Student: Which surface of the target, a bacterial DUF1858 domain-containing protein, does this minibinder cover?

Target: METLEDYLNRGIKEIIDSHPQVMDILNDYGIGCGACDVGTCLLKDIVSLHPISKEQEQALMNRIAAVL

Starting binder: SPEERREKRRLIREVKRKLEEAKRVVEEARKRGADPDKVKMGEHLISELEGLLRKIEESPELNLEQLRLVIRALDRIIELFRN

Predicted starting complex, target first:
């Protein structure tokens, strides 16, 4: 069984292709269409480069983990 | 307070300085032939942060925490794209 940690180092396109709900979750935190266009960029990088608080980042990561 | 308004102005200047640096390191990465997806992500993020700064400048609210988060994001972008 793959975990959030396993997915943090995967390209965002691969993740969204296999788990489309992740795009909606990212959108809820203001991480939008640019993520789709940057398909080989890692999930961890896309999340960490946005100006969201640590609390928002943790909530975001928890939501992603729940649909993986 | 007058002190908080001065801090807001200071943070805005810092954001503007870091936006210039971020643009430079992303362009340098493009010239080195860095991954096009990574460069595109950097350009997109810079554009989004510029938009957010404009909203903060136009707002009567202080937004000090948001400005600090923007600075943190810019520092991460600069580090990711530095040689």
């Amino acid at each position: 069984m793959e975990t959030l940690e396993d997915y943090l180092n995967r390209g965002i396109k691969e993740i969204i292709d296999s788990h489309p709900q992740v795009m909606d979750i990212l959108n809820d935190y203001g991480i939008g269409c640019g993520a789709c266009d940057v398909g080989t960029c890692l999930l961890k990088d896309i999340v960490s480069l946005h100006p969201i608080s640590k609390e928002q980042e943790q909530a975001l990561m928890n939501r992603i983990a729940a649909v993986l | 307070s007058p002190e908080e308004r001065r801090e807001k102005r200071r943070l805005i200047r810092e954001v503007k300085r870091k936006l210039e640096e971020a643009k430079r390191v992303v362009e340098e990465a493009r010239k080195r032939g860095a991954d096009p997806d990574k460069v595109k992500m950097g350009e997109h993020l810079i554009s989004e942060l510029e938009g957010l700064l404009r909203k903060i400048e136009e707002s009567p609210e202080l937004n000090l925490e948001q400005l600090r988060l923007v600075i943190r994001a810019l520092d991460r972008i600069i580090e990711l794209f530095r040689n």

Tutor: Its second and third helices cover the target's V38–C41 loop, the helix carrying D45 to L49, and the H50–S53 loop. All structures and outcomes here are computed, so real binding may differ.

Student: Binder A73 rests on target P51, while L80 grazes target L49. Would A73S+L80K bind more weakly or more strongly?

Tutor: More strongly, the prediction says, so this mutant becomes the baseline. S73 keeps P51 and hydrogen-bonds to the target's L49 backbone, while K80 forms a salt bridge with target D45. Either substitution could be responsible.

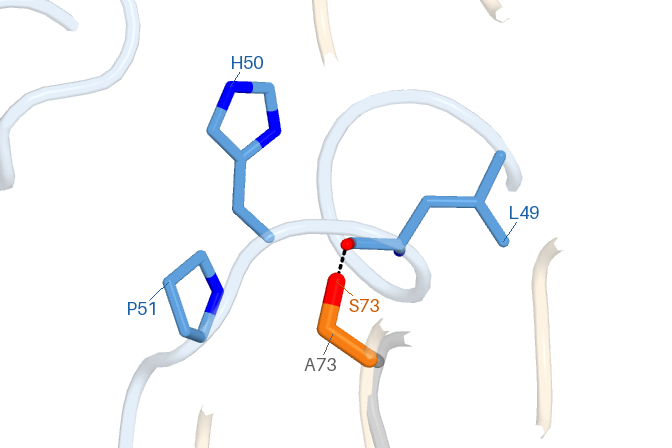
A73S beside target L49, H50 and P51, with the old side chain gray, the new orange and target residues blue. Each close-up shows one of several predicted models, with close polar atoms joined by dashes; the description keeps to bonds found in a majority of the models.

Student: Binder L45 packs against target L49 and H50. Is L45R a gain, loss or wash?

Tutor: A large predicted loss, with no reliable pose. A charged side chain probably suits this largely nonpolar contact poorly.

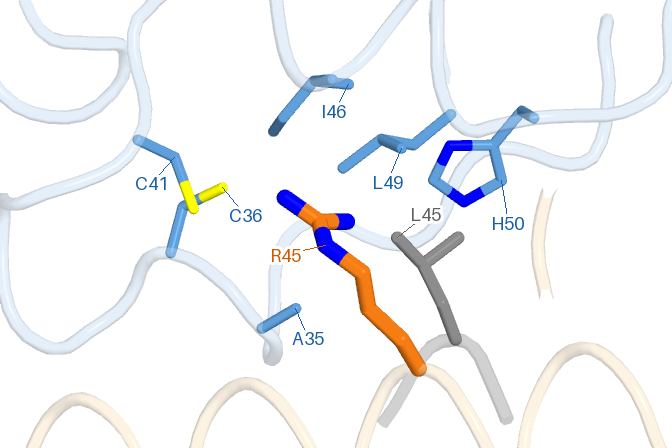
L45R near target I46, L49 and H50.

Student: Binder M41 touches target V38, C41 and L49. Does M41L leave binding unchanged?

Tutor: No, predicted binding goes up, and we keep it. L41 retains V38 and C41 and trades L49 for I46, while binder D37 gains a hydrogen bond to the target's G39 backbone. Shorter, branched leucine may fit this hydrophobic patch more snugly.

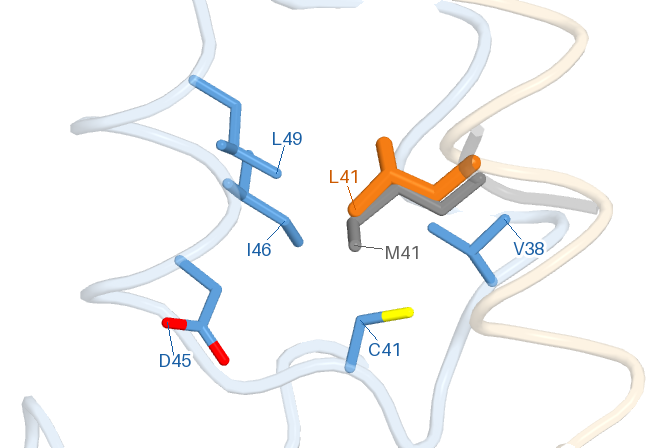
M41L among target V38, C41, I46 and L49.

Student: Binder I77 sits on target L49, and K80 pairs with target D45. How does I77V+K80R affect complex formation?

Tutor: It is predicted to be disfavoured. R80 preserves the salt bridge, but V77 hardly reaches L49. I suspect the lost packing, though the substitutions aren't separated.

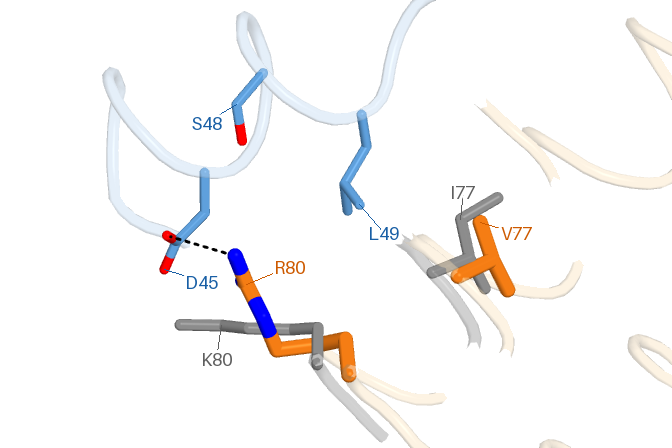
I77V+K80R beside target D45, S48 and L49.

Student: Binder S73 contacts target P51 and the L49 backbone. Does S73F bring stronger binding?

Tutor: No, predicted binding weakens sharply, and the pose is uncertain. Phenylalanine cannot make serine's hydrogen bond and is probably too bulky here.

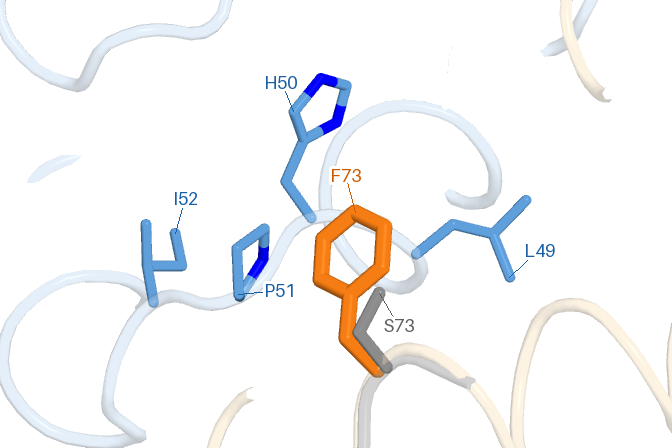
S73F overlaid on the baseline pose, near target L49, H50 and P51.

Student: The binder's own L49 leans on target P51. Should L49Y be avoided?

Tutor: Yes, expected binding drops steeply, with no convincing complex. Tyrosine may be too large or polar for leucine's place against the proline ring.

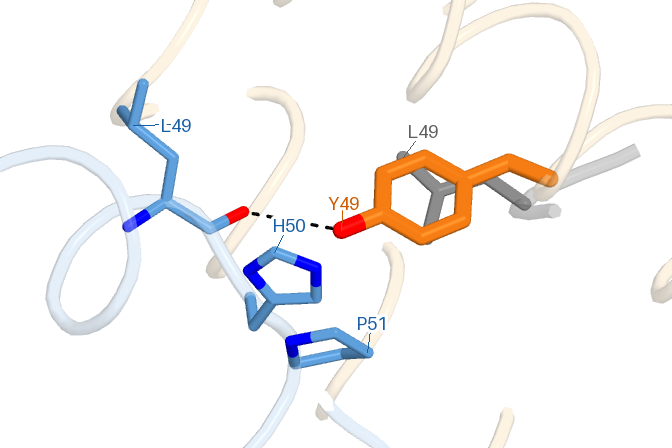
Binder L49Y near target L49, H50 and P51.

Student: Binder R76 hydrogen-bonds to the target's S48 backbone. Is R76I weaker or stronger?

Tutor: Most likely much weaker, as no dependable pose is predicted. Isoleucine lacks arginine's reach and hydrogen-bond donors, which could explain it.

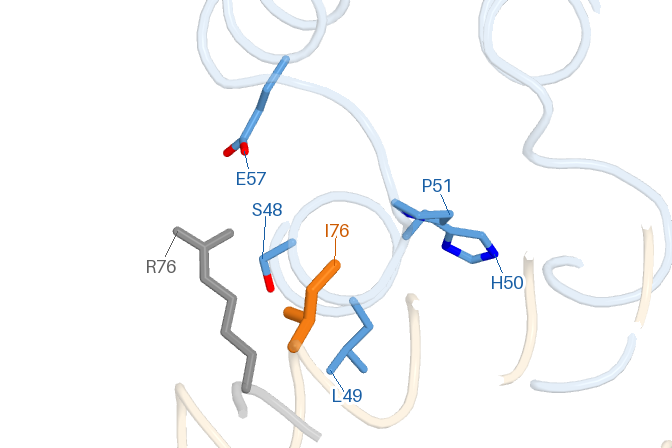
R76I near target S48, L49 and E57.

Student: Binder D37 packs on target V38 and T40 and hydrogen-bonds with G39 and T40. Binder R72 bonds to the target's I52 backbone. Is D37E+R72E a gain, loss or wash?

Tutor: A heavy computed loss. E37 only packs on T40, E72 holds no lasting contact, and binder D35 loses its bond to T40. The extra length may misplace the carboxylate at 37, and glutamate at 72 cannot donate to a backbone carbonyl. Either could do the damage.

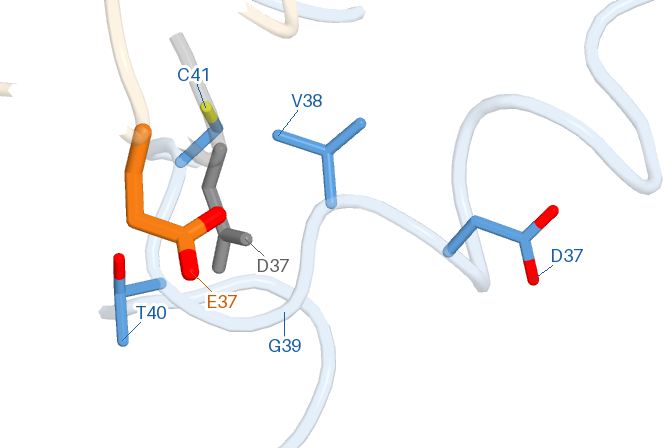
D37E beside target V38, G39 and T40.

Student: Binder L41 meets target V38, C41 and I46, and L69 covers target P51, I52 and S53. Does L41W+L69F leave binding unchanged?

Tutor: No, predicted binding falls a long way, leaving no trustworthy pose. One or both aromatic rings may crowd the interface.

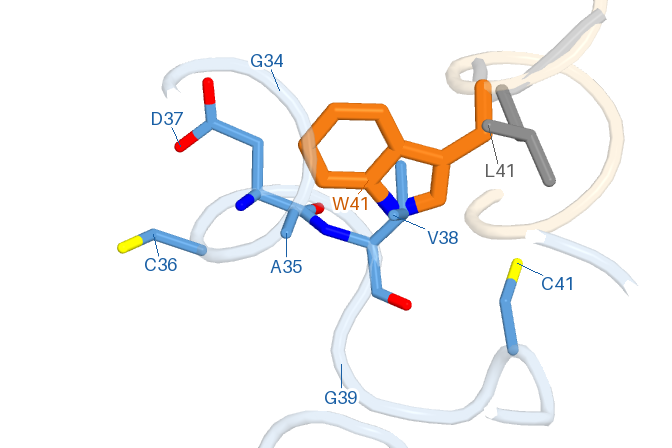
L41W overlaid on the baseline pose, near target V38, G39 and C41.

Student: Back to binder I77, against target L49. What does I77T do to complex formation?

Tutor: It is predicted to be strongly disfavoured, with no settled pose. Threonine is smaller and more polar, so it probably covers that leucine poorly.

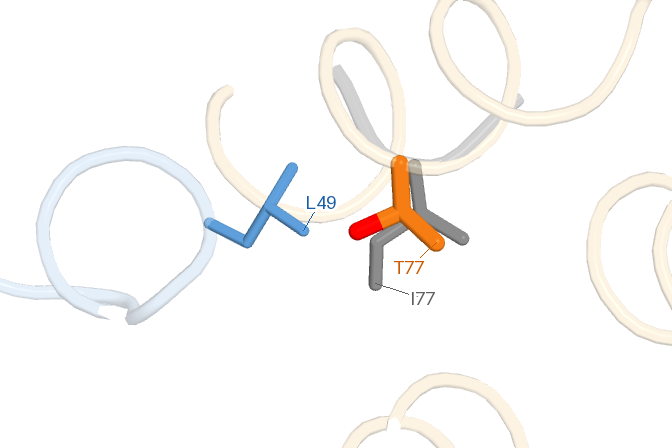
I77T overlaid on the baseline pose, beside target L49.

Student: Does I77N, at the same contact, strengthen binding?

Tutor: No, modelled binding weakens greatly, again without a clear pose. Together with valine and threonine, this suggests the position needs both size and hydrophobicity.

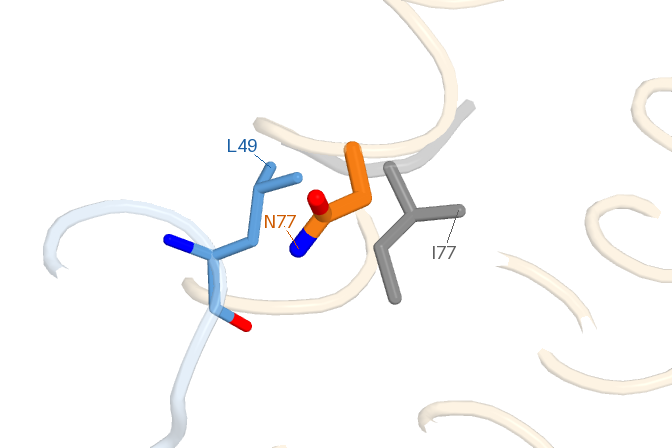
I77N overlaid on the baseline pose, beside target L49.

Student: Binder K80 has its salt bridge to target D45. Should K80V be avoided?

Tutor: Yes, predicted binding drops. V80 packs on target L49, but the salt bridge disappears and binder I77 loses its contact with that leucine. The new packing apparently doesn't compensate.

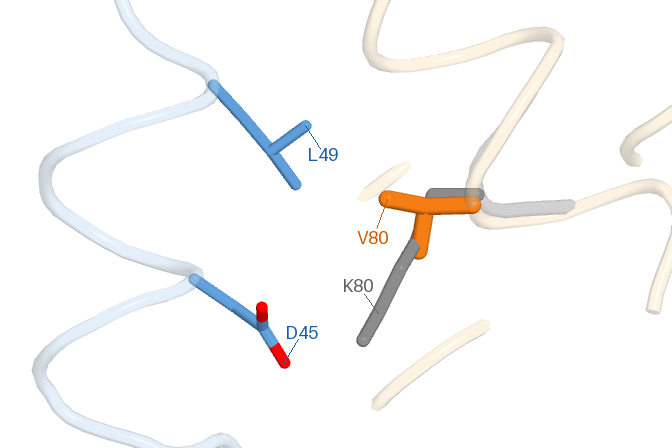
K80V near target D45 and L49.

Student: Binder K38 only brushes target C41. Would K38M be weaker or stronger?

Tutor: Stronger, by the prediction, making it the new baseline. M38 packs on C41, and binder R72 gains a salt bridge with target E57. A flexible, uncharged side chain plausibly suits the nonpolar cysteine better.

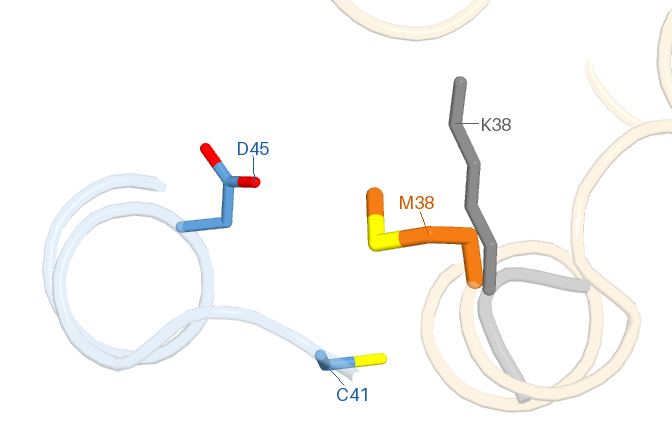
K38M near target C41 and D45.

Student: Binder L45 lies on target L49 and H50, with K80 on target D45. Is L45G+K80R a gain, loss or wash?

Tutor: A severe predicted loss, with the pose in doubt. Glycine removes the packing side chain and may loosen the helix. It is the likelier cause, since R80 kept its salt bridge earlier, but neither substitution appears alone.

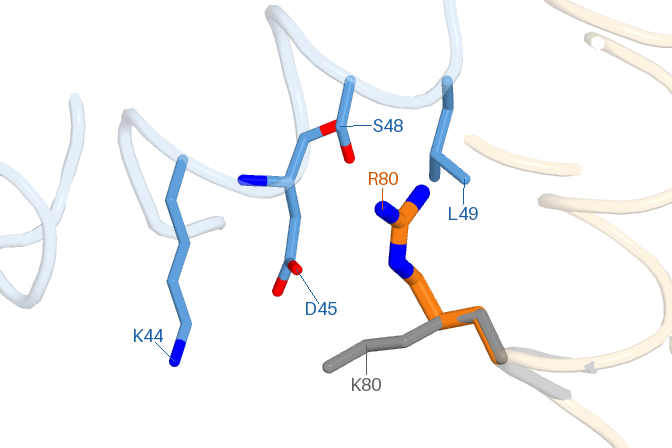
K80R overlaid on the baseline pose, near target D45, S48 and L49.

Student: Binder S73 still meets target P51 and the L49 backbone. Does S73M leave binding unchanged?

Tutor: No, expected binding goes down a lot. M73 packs on target H50 and P51 but loses the hydrogen bond. Binder L41, L45 and L49 lose target I46, H50 and P51 respectively, despite new contacts elsewhere. As with phenylalanine, bulk here seems to disturb the fit.

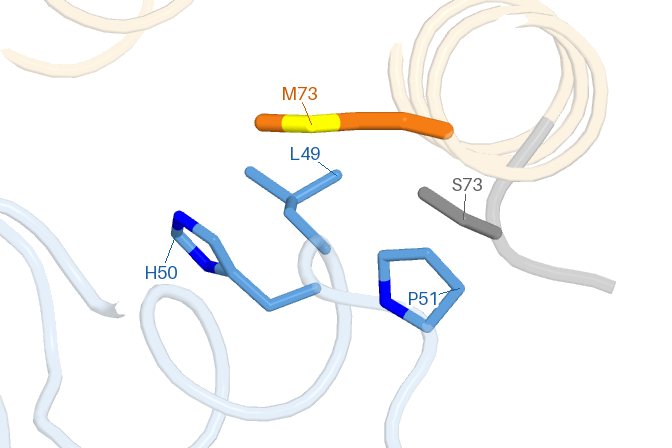
S73M against target L49, H50 and P51.

Student: Binder M38 packs on target C41, and L45 on target L49 and H50. What's the forecast for complex formation with M38F+L45P?

Tutor: It is predicted to be heavily disfavoured. Both new residues only skim those partners, and binder D35 and D37 lose contacts with the target's G39–T40 stretch. Proline may distort the second helix, though phenylalanine could share the blame.

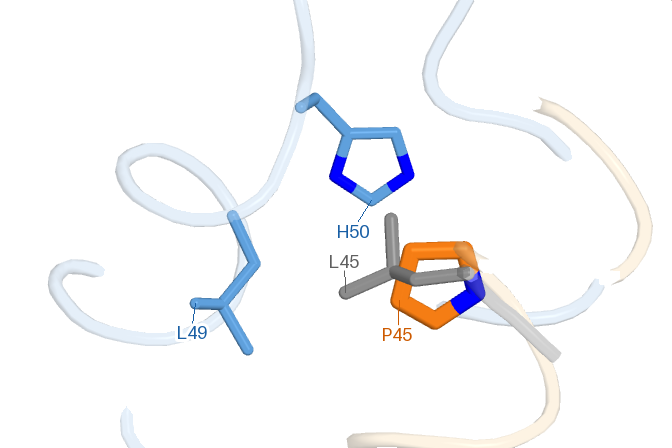
L45P beside target L49 and H50.

Student: Which design comes out best overall?

Tutor: The one carrying K38M+M41L+A73S+L80K. It is predicted to bind far better than the start, with a confidently modelled interface.

Final binder: SPEERREKRRLIREVKRKLEEAKRVVEEARKRGADPDMVKLGEHLISELEGLLRKIEESPELNLEQLRLVIRSLDRIIEKFRN

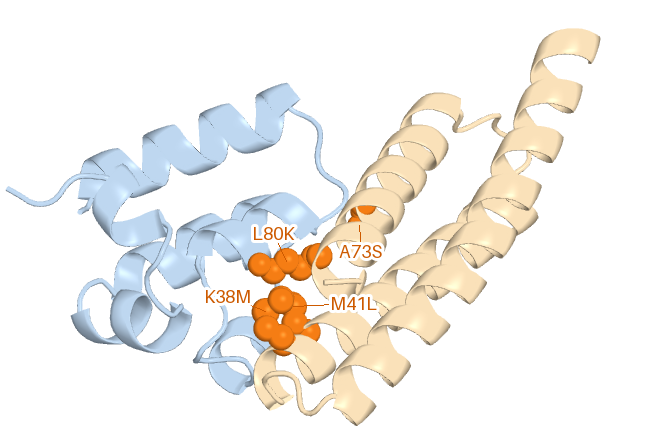
The whole final complex, with the target pale blue, the binder pale orange and side chains that differ from the start as orange spheres.

Student: So what does this target want from a binder?

Tutor: The predictions favor nonaromatic, hydrophobic side chains across the middle. Binder M38 and L41 cover the patch around target C41, L45 and I77 cover target L49, and binder L49 and L69 cover target P51. Position 73 should stay small, with serine able to bond to the target's backbone.

Around that core they favor polar anchors: binder D35 and D37 at target T40, R72 and R76 reaching the target's backbone and E57, and K80 opposite target D45.

They disfavor bulk at binder 73, tyrosine at 49, smaller or polar residues at 77, arginine at 45, and hydrophobic replacements at 76 or 80. Glycine or proline at 45, aromatics at 38, 41 or 69, and glutamate at 37 or 72 also look risky, though these appear only in paired substitutions.